The target was an HPt domain-containing protein from unclassified Bacteroidota, or possibly one domain of it.

Target sequence: MEEIIKEIEGTRFDKAELLDKVDGDEEVLELLFDSMKSQLPEYLEDITNAAEAFKTGGVPDSVLLDKLRSAAHTIKGSSYNLCFHRMGNIAKAIEFTIKAMMTDIDNTGYRERLVILDRILNDEWKELLVIMK

Starting minibinder sequence: SASRKSFSKAVKAAFKRKGLRAIRRELGERGEENPEELMEVLEDARAFLSRVAEEREAAGESLEDLSDEEIDALVDRFFEER

The predicted pose of the binder on its target:
């Protein structure tokens, strides 16, 4: 648990950094928020569905893991683009965990790690939805 | 770098306002609402305005006195060239 917390450490949202990227344009900032709120739910659901399956003894396969790696990669990229550094770090940790699962598919420790990270990811997303309101 | 000329804040704001409406409509119609693509379009728009500012300066044209019609034409040109 403490190792995970250190790995994902970061600011929740750096508004000044995002505003600087868009030349102070609040309308552009709102458009980016709308875009992320439209995009992320599908990818978050994919990861949560897998985590729930692993909780009940589901076994990953390479097709599922590649889909999840791609979803985590997308969440990571979108998060960093909007200066959501903690969300990006959580998604990065998920992406690395999935890559580790792809090379060591029988290691249930990675499945357990993904379950923990999925909960943290969804908790962070709830906080970001408040910020993007 | 040599002093690069750019459009005024008012012209840039009007261009962005008009262009953002078009971008939002187009992306929504395609079902392609993602931050990465939106950021790419915004970067392309910045590069486009820089090129047009150089063209206008070379032609002796104003970077601060664009009419609504001229700004509309720039928005149309931007999407045609993408």
């Amino acid at each position: 648990m403490e190792e995970i917390i250190k790995e994902i450490e970061g600011t929740r949202f750096d508004k000044a950094e995002l505003l600087d990227k868009v030349d102070g344009d609040e309308e552009v900032l709102e458009l980016l928020f709308d875009s992320m709120k439209s995009q992320l739910p599908e990818y978050l659901e994919d990861i949560t569905n897998a985590a729930e399956a692993f909780k009940t003894g589901g076994v990953p396969d390479s097709v599922l893991l590649d889909k999840l790696r791609s979803a985590a990669h997308t969440i990571k990229g979108s998060s960093y683009n909007l200066c959501f550094h903690r969300m990006g770090n959580i998604a990065k940790a998920i992406e690395f965990t999935i890559k580790a699962m792809m090379t060591d598919i029988d290691n249930t420790g990675y499945r357990e790690r993904l379950v923990i990270l999925d909960r943290i990811l969804n908790d962070e997303w709830k906080e970001l939805l408040v910020i993007m309101k | 770098s040599a002093s690069r000329k750019s459009f005024s804040k008012a012209v840039k704001a009007a261009f962005k306002r008009k262009g953002l409406r078009a971008i939002r409509r187009e992306l929504g119609e395609r079902g392609e609402e993602n931050p990465e693509e939106l950021m790419e379009v915004l970067e392309d728009a910045r590069a486009f305005l820089s090129r047009v500012a150089e063209e206008r300066e070379a032609a002796g044209e104003s970077l601060e006195d664009l009419s609504d019609e001229e700004i509309d034409a720039l928005v149309d040109r931007f999407f045609e060239e993408r």

All structures and outcomes here came from computer prediction, and none was tested experimentally.

The first candidate changed the binder's Lys16 to Gly in helix 1, Asn34 to Ser in the following loop, and Pro35 to Phe in helix 2. The starting design had no reliable placement on the target, so the old residues had no known partners. This candidate ranked worse and also lacked a dependable pose, leaving no contacts to explain why.

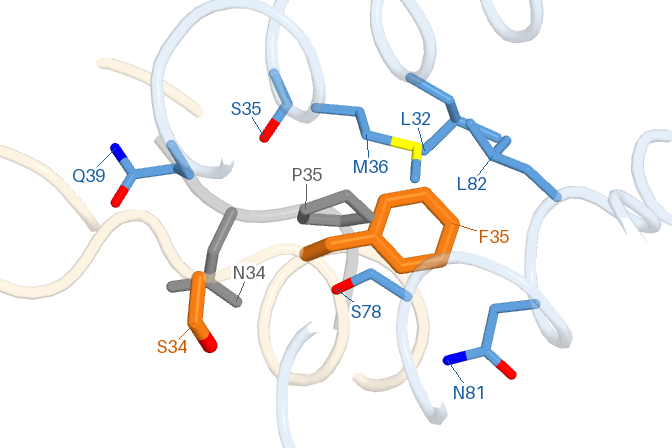
Pro35 to Phe and Asn34 to Ser near target Ser35, Gln39 and Ser78, with old side chains gray, new ones orange and target residues blue. Dashes in these pictures mark polar contacts in a single prediction; the discussion ignores those that don't recur across predictions.

Back on the starting design, three substitutions went into helix 2: Glu36 to Gln, Met39 to Gly and Leu42 to Ser. Together they were expected to hurt. The placement stayed uncertain, though losing two hydrophobic side chains may have removed useful packing surface.

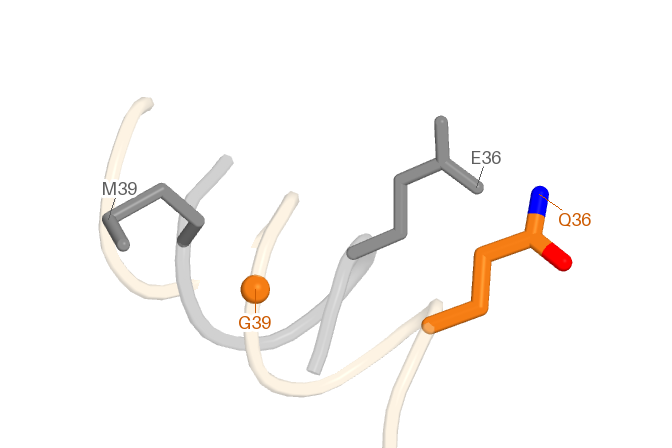
Glu36 to Gln and Met39 to Gly, with the old binder overlaid on the new pose and no target residue near enough to draw.

Next came Glu33 to Thr in the loop and Leu38 to Met in helix 2. This pair ranked below the start, again without a trustworthy interface to interpret.

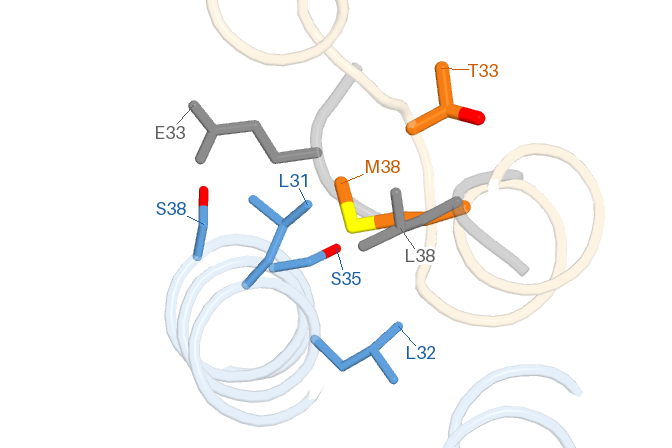
Leu38 to Met and Glu33 to Thr beside target Leu31, Leu32, Ser35 and Ser38.

Another candidate combined Asn34 to Ser, Pro35 to Ser and, further along helix 2, Arg46 to Lys. It was expected to be a weaker binder, and its position remained unresolved.

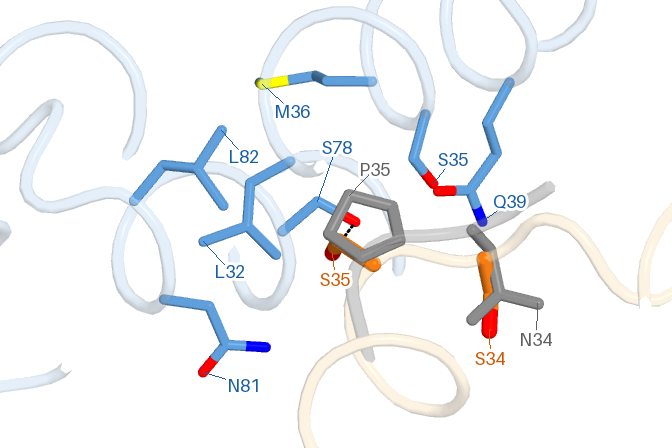
Pro35 to Ser and Asn34 to Ser near target Ser35, Met36, Gln39 and Ser78.

Helix 1 then took Arg17 to Tyr and Arg24 to Phe, alongside Pro35 to Lys. The combination was predicted to be damaging, with no settled pose to show why.

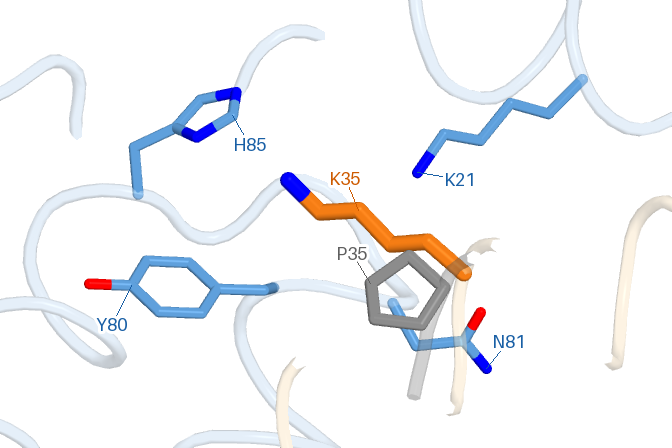
Pro35 to Lys near target Lys21, Tyr80, Asn81 and His85, with the old binder overlaid on the new pose.

Arg17 to Tyr appeared again, now with Glu33 to Lys and Pro35 to Gly. The ranking fell, and the docking was still unclear.

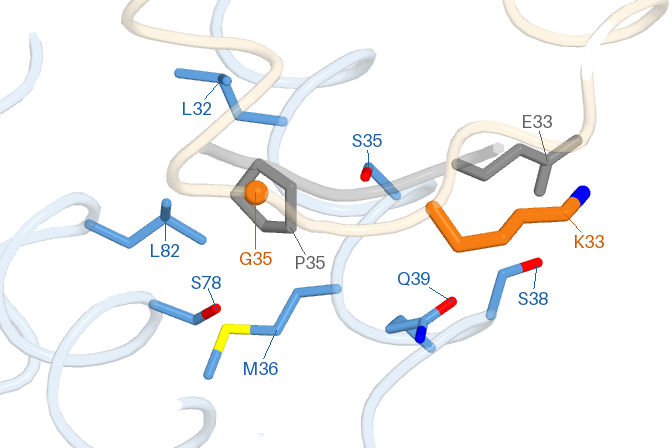
Pro35 to Gly and Glu33 to Lys near target Ser35, Met36, Ser38 and Gln39.

The following candidate paired Arg17 to Leu with Pro35 to Ser. These were expected to hurt, and no credible interface emerged.

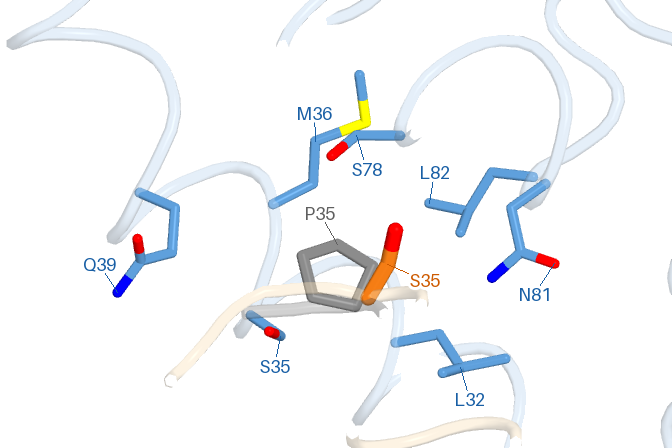
Pro35 to Ser among target Leu32, Met36, Ser78 and Leu82.

Then came two neighboring aromatics, Asn34 to Tyr and Pro35 to Tyr. They ranked worse and left the pose in doubt, so the starting sequence remained the best design so far.

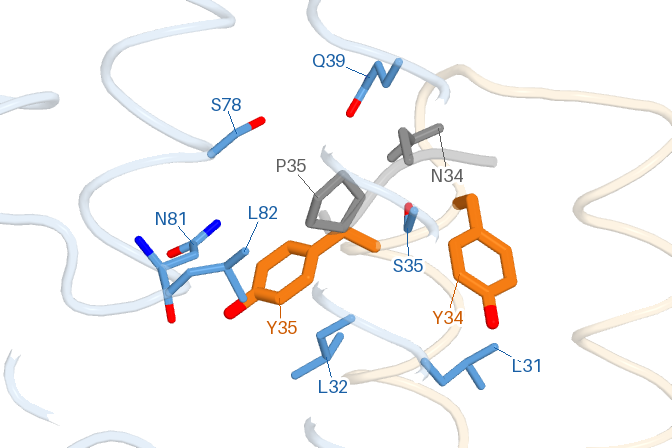
Pro35 to Tyr and Asn34 to Tyr near target Leu32, Ser35, Gln39 and Ser78.

The next candidate changed Lys12 to Arg in helix 1 and Pro35 to Val, again at positions without established partners. It ranked far better, and both substitutions were kept.

Now there was an interface to read. The binder's Arg12 formed a salt bridge with target Asp23. Its Val35 nestled against target Ser35, Met36, Ser78 and Leu82, and made a backbone hydrogen bond to Gln39. Valine offers a compact hydrophobic side chain and the backbone NH that proline lacks. The other replacements for proline had that NH too, so shape may have mattered, but each came with other substitutions, and valine could not take sole credit.

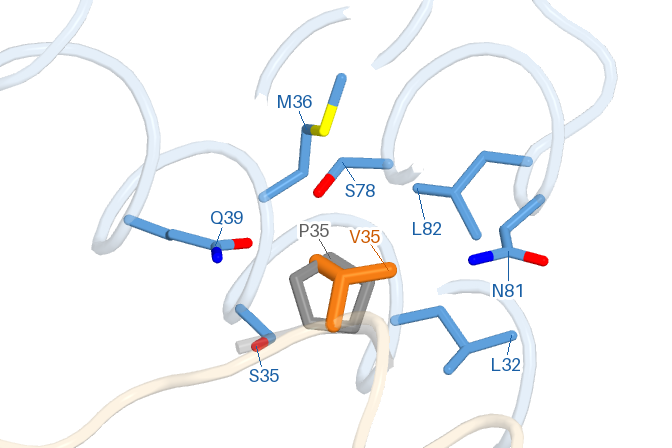
Pro35 to Val among target Ser35, Met36, Gln39, Ser78 and Leu82.

On that background came Lys16 to Leu, Arg24 to Lys and Glu36 to Asp. Lys16 had formed a salt bridge with target Asp23, Arg24 had only grazed Leu31, Asp34 and Ser35, and Glu36 had hydrogen-bonded to Gln39 and Ser78. The candidate was expected to be a stronger binder and became the best design so far.

The binder's Lys24 now lay against all three of its target neighbors and formed a salt bridge with Asp34. Its shorter Asp36 hydrogen-bonded to target Asn81, and its Leu20 gained contact with Val28. Leu16 had no lasting partner, and Arg12 lost its salt bridge. A closer fit elsewhere apparently outweighed the losses at target Asp23.

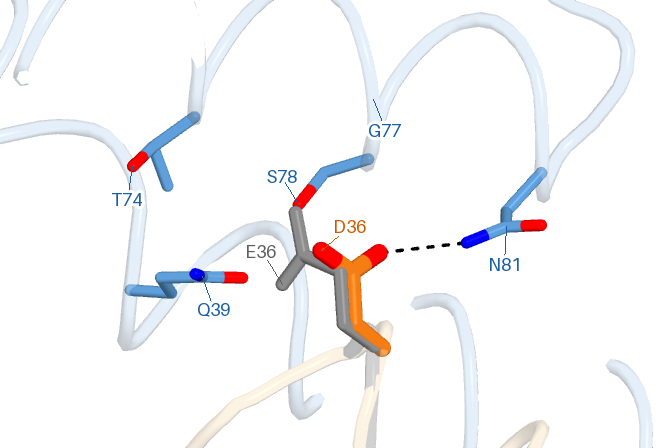
Glu36 to Asp near target Gln39, Ser78 and Asn81.

To this were added Ala13 to Gly and Gly19 to Val in helix 1, and Glu33 to Asp in the loop. Ala13 had brushed target Asp25, and Gly19 had no consistent contact. Glu33 had touched target Ser35 and hydrogen-bonded to Ser38, but sat near the like charge of Asp34. The set was predicted to be advantageous and was carried forward.

The binder's Asp33 hydrogen-bonded to target Ser35 and no longer crowded Asp34, so the shorter acid plausibly eased repulsion. Gly13 and Val19 gained no contacts, but the binder's Arg12 recovered its bridge to Asp23, Leu16 reached that same residue, and Arg17 settled against Asp25. The individual contributions could not be separated.

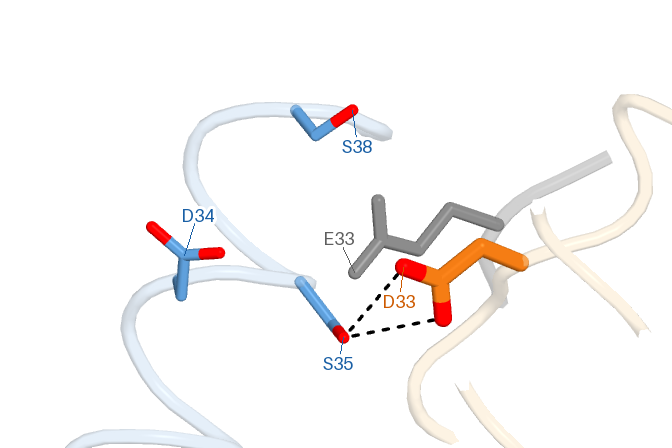
Glu33 to Asp beside target Asp34, Ser35 and Ser38.

The next pair was Arg17 to Tyr and Leu20 to Phe. Arg17 had formed salt bridges with target Asp25 and Glu27, while Leu20 rested on Val28, Leu31 and Leu32. This candidate ranked far worse.

The binder's Phe20 kept the same hydrophobic partners, but Tyr17 lay against target Leu31, with both bridges gone. The binder's Arg21 also lost its bridge to Glu27, and Lys24 and Asp33 each lost a hydrogen bond. Removing positive charge opposite an acidic patch was a likely cause, though the larger ring at position 20 may have contributed.

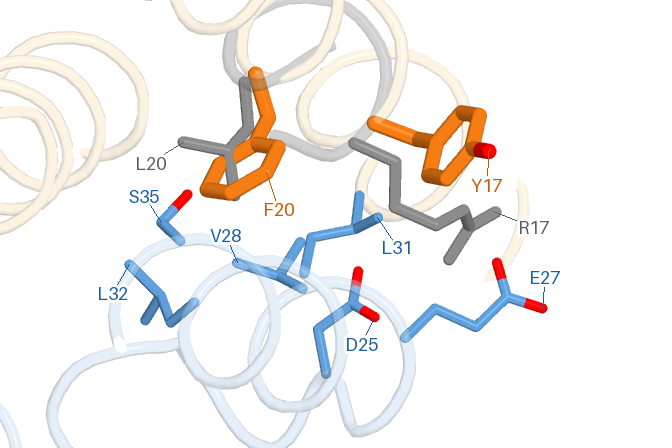
Leu20 to Phe and Arg17 to Tyr near target Asp25, Glu27, Val28, Leu31 and Leu32.

Returning to the best design so far, a candidate changed Arg21 to Ile and Lys24 to Tyr. Both old residues had leaned on target Leu31. Arg21 had also paired with Glu27, and Lys24 with Asp34, while hydrogen-bonding to Ser35 and the Leu31 backbone. The substitutions were expected to hurt badly.

The binder's Ile21 scarcely reached target Leu31, and Tyr24 touched only Ser35. Its Asp33 and Asp36 each lost a hydrogen bond. Long basic side chains probably suited this spot because their carbon stems could cover the leucine while their tips reached the acids.

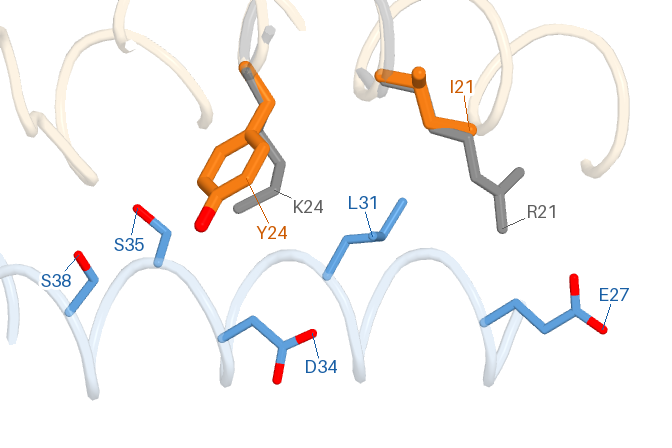
Lys24 to Tyr and Arg21 to Ile near target Glu27, Leu31, Asp34 and Ser35.

Then came Leu20 to Val, Asn34 to Tyr and Arg46 to Tyr. Leu20 had covered target Val28, Leu31 and Leu32, and Asn34 had lain against Gln39. Arg46 had formed a salt bridge with Asp23 and hydrogen bonds to the backbone of Asp20 and Lys21. A much weaker binder was predicted.

The binder's Val20 reached only target Leu31, Tyr34 hardly met Gln39, and Tyr46 touched Asp23 without any of arginine's polar bonds. Both thinner packing and the lost charged anchor could have been responsible.

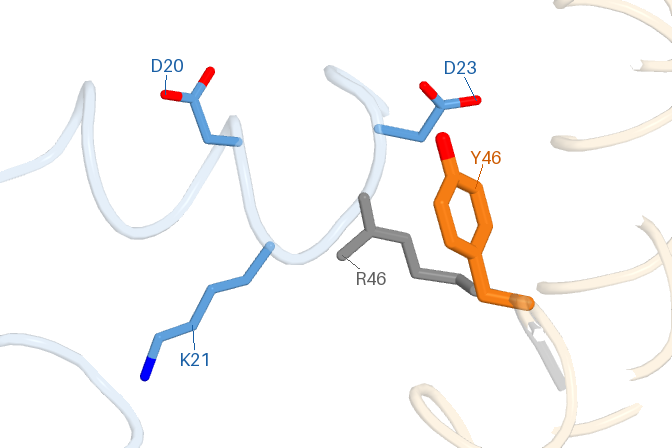
Arg46 to Tyr beside target Asp20, Lys21 and Asp23.

Another candidate joined Leu16 to Phe with Arg17 to Tyr and Leu20 to Phe. In the best design so far, these positions had faced target Asp23, the Asp25 and Glu27 pair, and the hydrophobic patch around Val28, respectively. The three were predicted to be severely damaging.

No reliable pose survived. The latter two substitutions had retained one on their own, so a further ring at position 16 may have been too much bulk for this helix face.

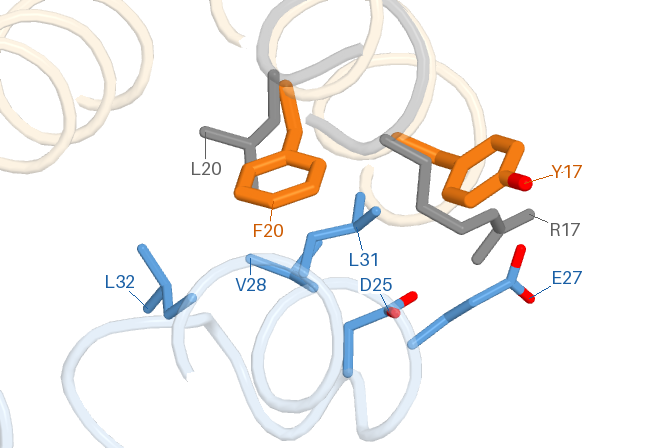
Arg17 to Tyr and Leu20 to Phe near target Asp25, Glu27, Val28 and Leu31, with the variant overlaid on the earlier design's pose.

Next were Gly13 to Glu, Leu16 to His and Met39 to Ala. Gly13 had skimmed target Asp25, Leu16 had rested on Asp23, and Met39 had spanned Lys21, Leu32 and Asn81. The ranking dropped sharply.

The binder's Glu13 put a negative charge against target Asp25, His16 made only glancing contact with Asp23 and Val28, and Ala39 kept just Asn81. Its Leu20 also came away from Leu31 and Leu32. Repulsion and an underfilled hydrophobic center probably both played a part.

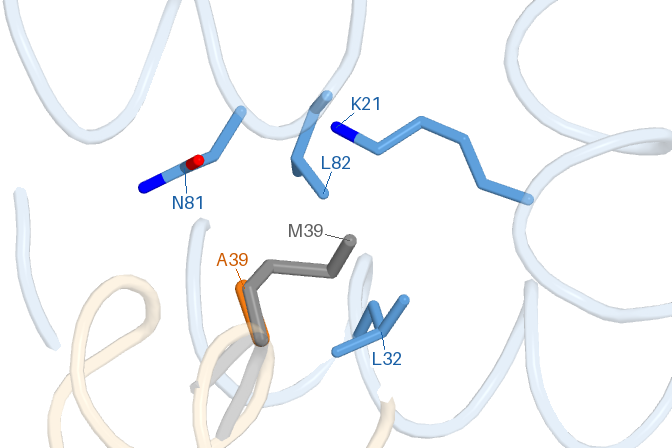
Met39 to Ala near target Lys21, Leu32, Asn81 and Leu82.

The best design overall therefore carried Lys12 to Arg, Ala13 to Gly, Lys16 to Leu, Gly19 to Val, Arg24 to Lys, Glu33 to Asp, Pro35 to Val and Glu36 to Asp. It ranked far better than the start and had a confidently predicted interface.

Final sequence: SASRKSFSKAVRGAFLRKVLRAIKRELGERGEDNVDELMEVLEDARAFLSRVAEEREAAGESLEDLSDEEIDALVDRFFEER

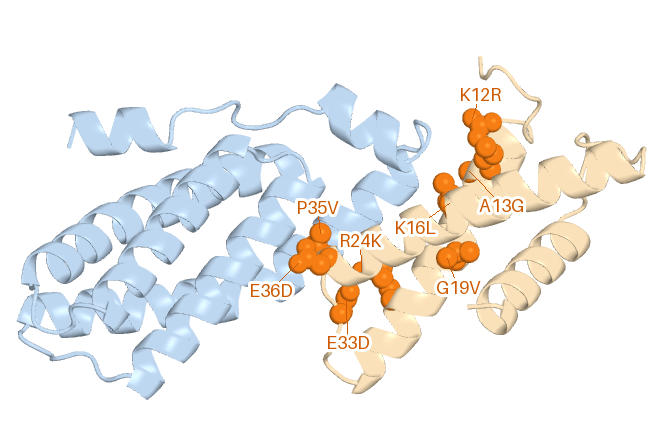
The final complex, with the target pale blue, the binder pale orange and the side chains that differ from the start as orange spheres.

What did this target want? The predictions favored a hydrophobic center, with the binder's Leu20, Leu38, Met39 and Leu42 covering the target's Val28, Leu31 and Leu32 patch, and a compact Val35 beside target Met36 and Leu82. Around it they favored long, positive side chains: the binder's Arg12 and Arg46 for target Asp23, Arg17 for Asp25 and Glu27, Arg21 for Glu27, and Lys24 for Asp34. Short acids at binder positions 33 and 36 supplied hydrogen bonds to target Ser35, Ser78 and Asn81.

Although substitutions were only ever tested in groups, the predictions argued against trading those positive residues for aromatic or aliphatic ones, shrinking the central hydrophobic side chains, crowding helix 1 with rings, or placing negative charge next to the target's acids.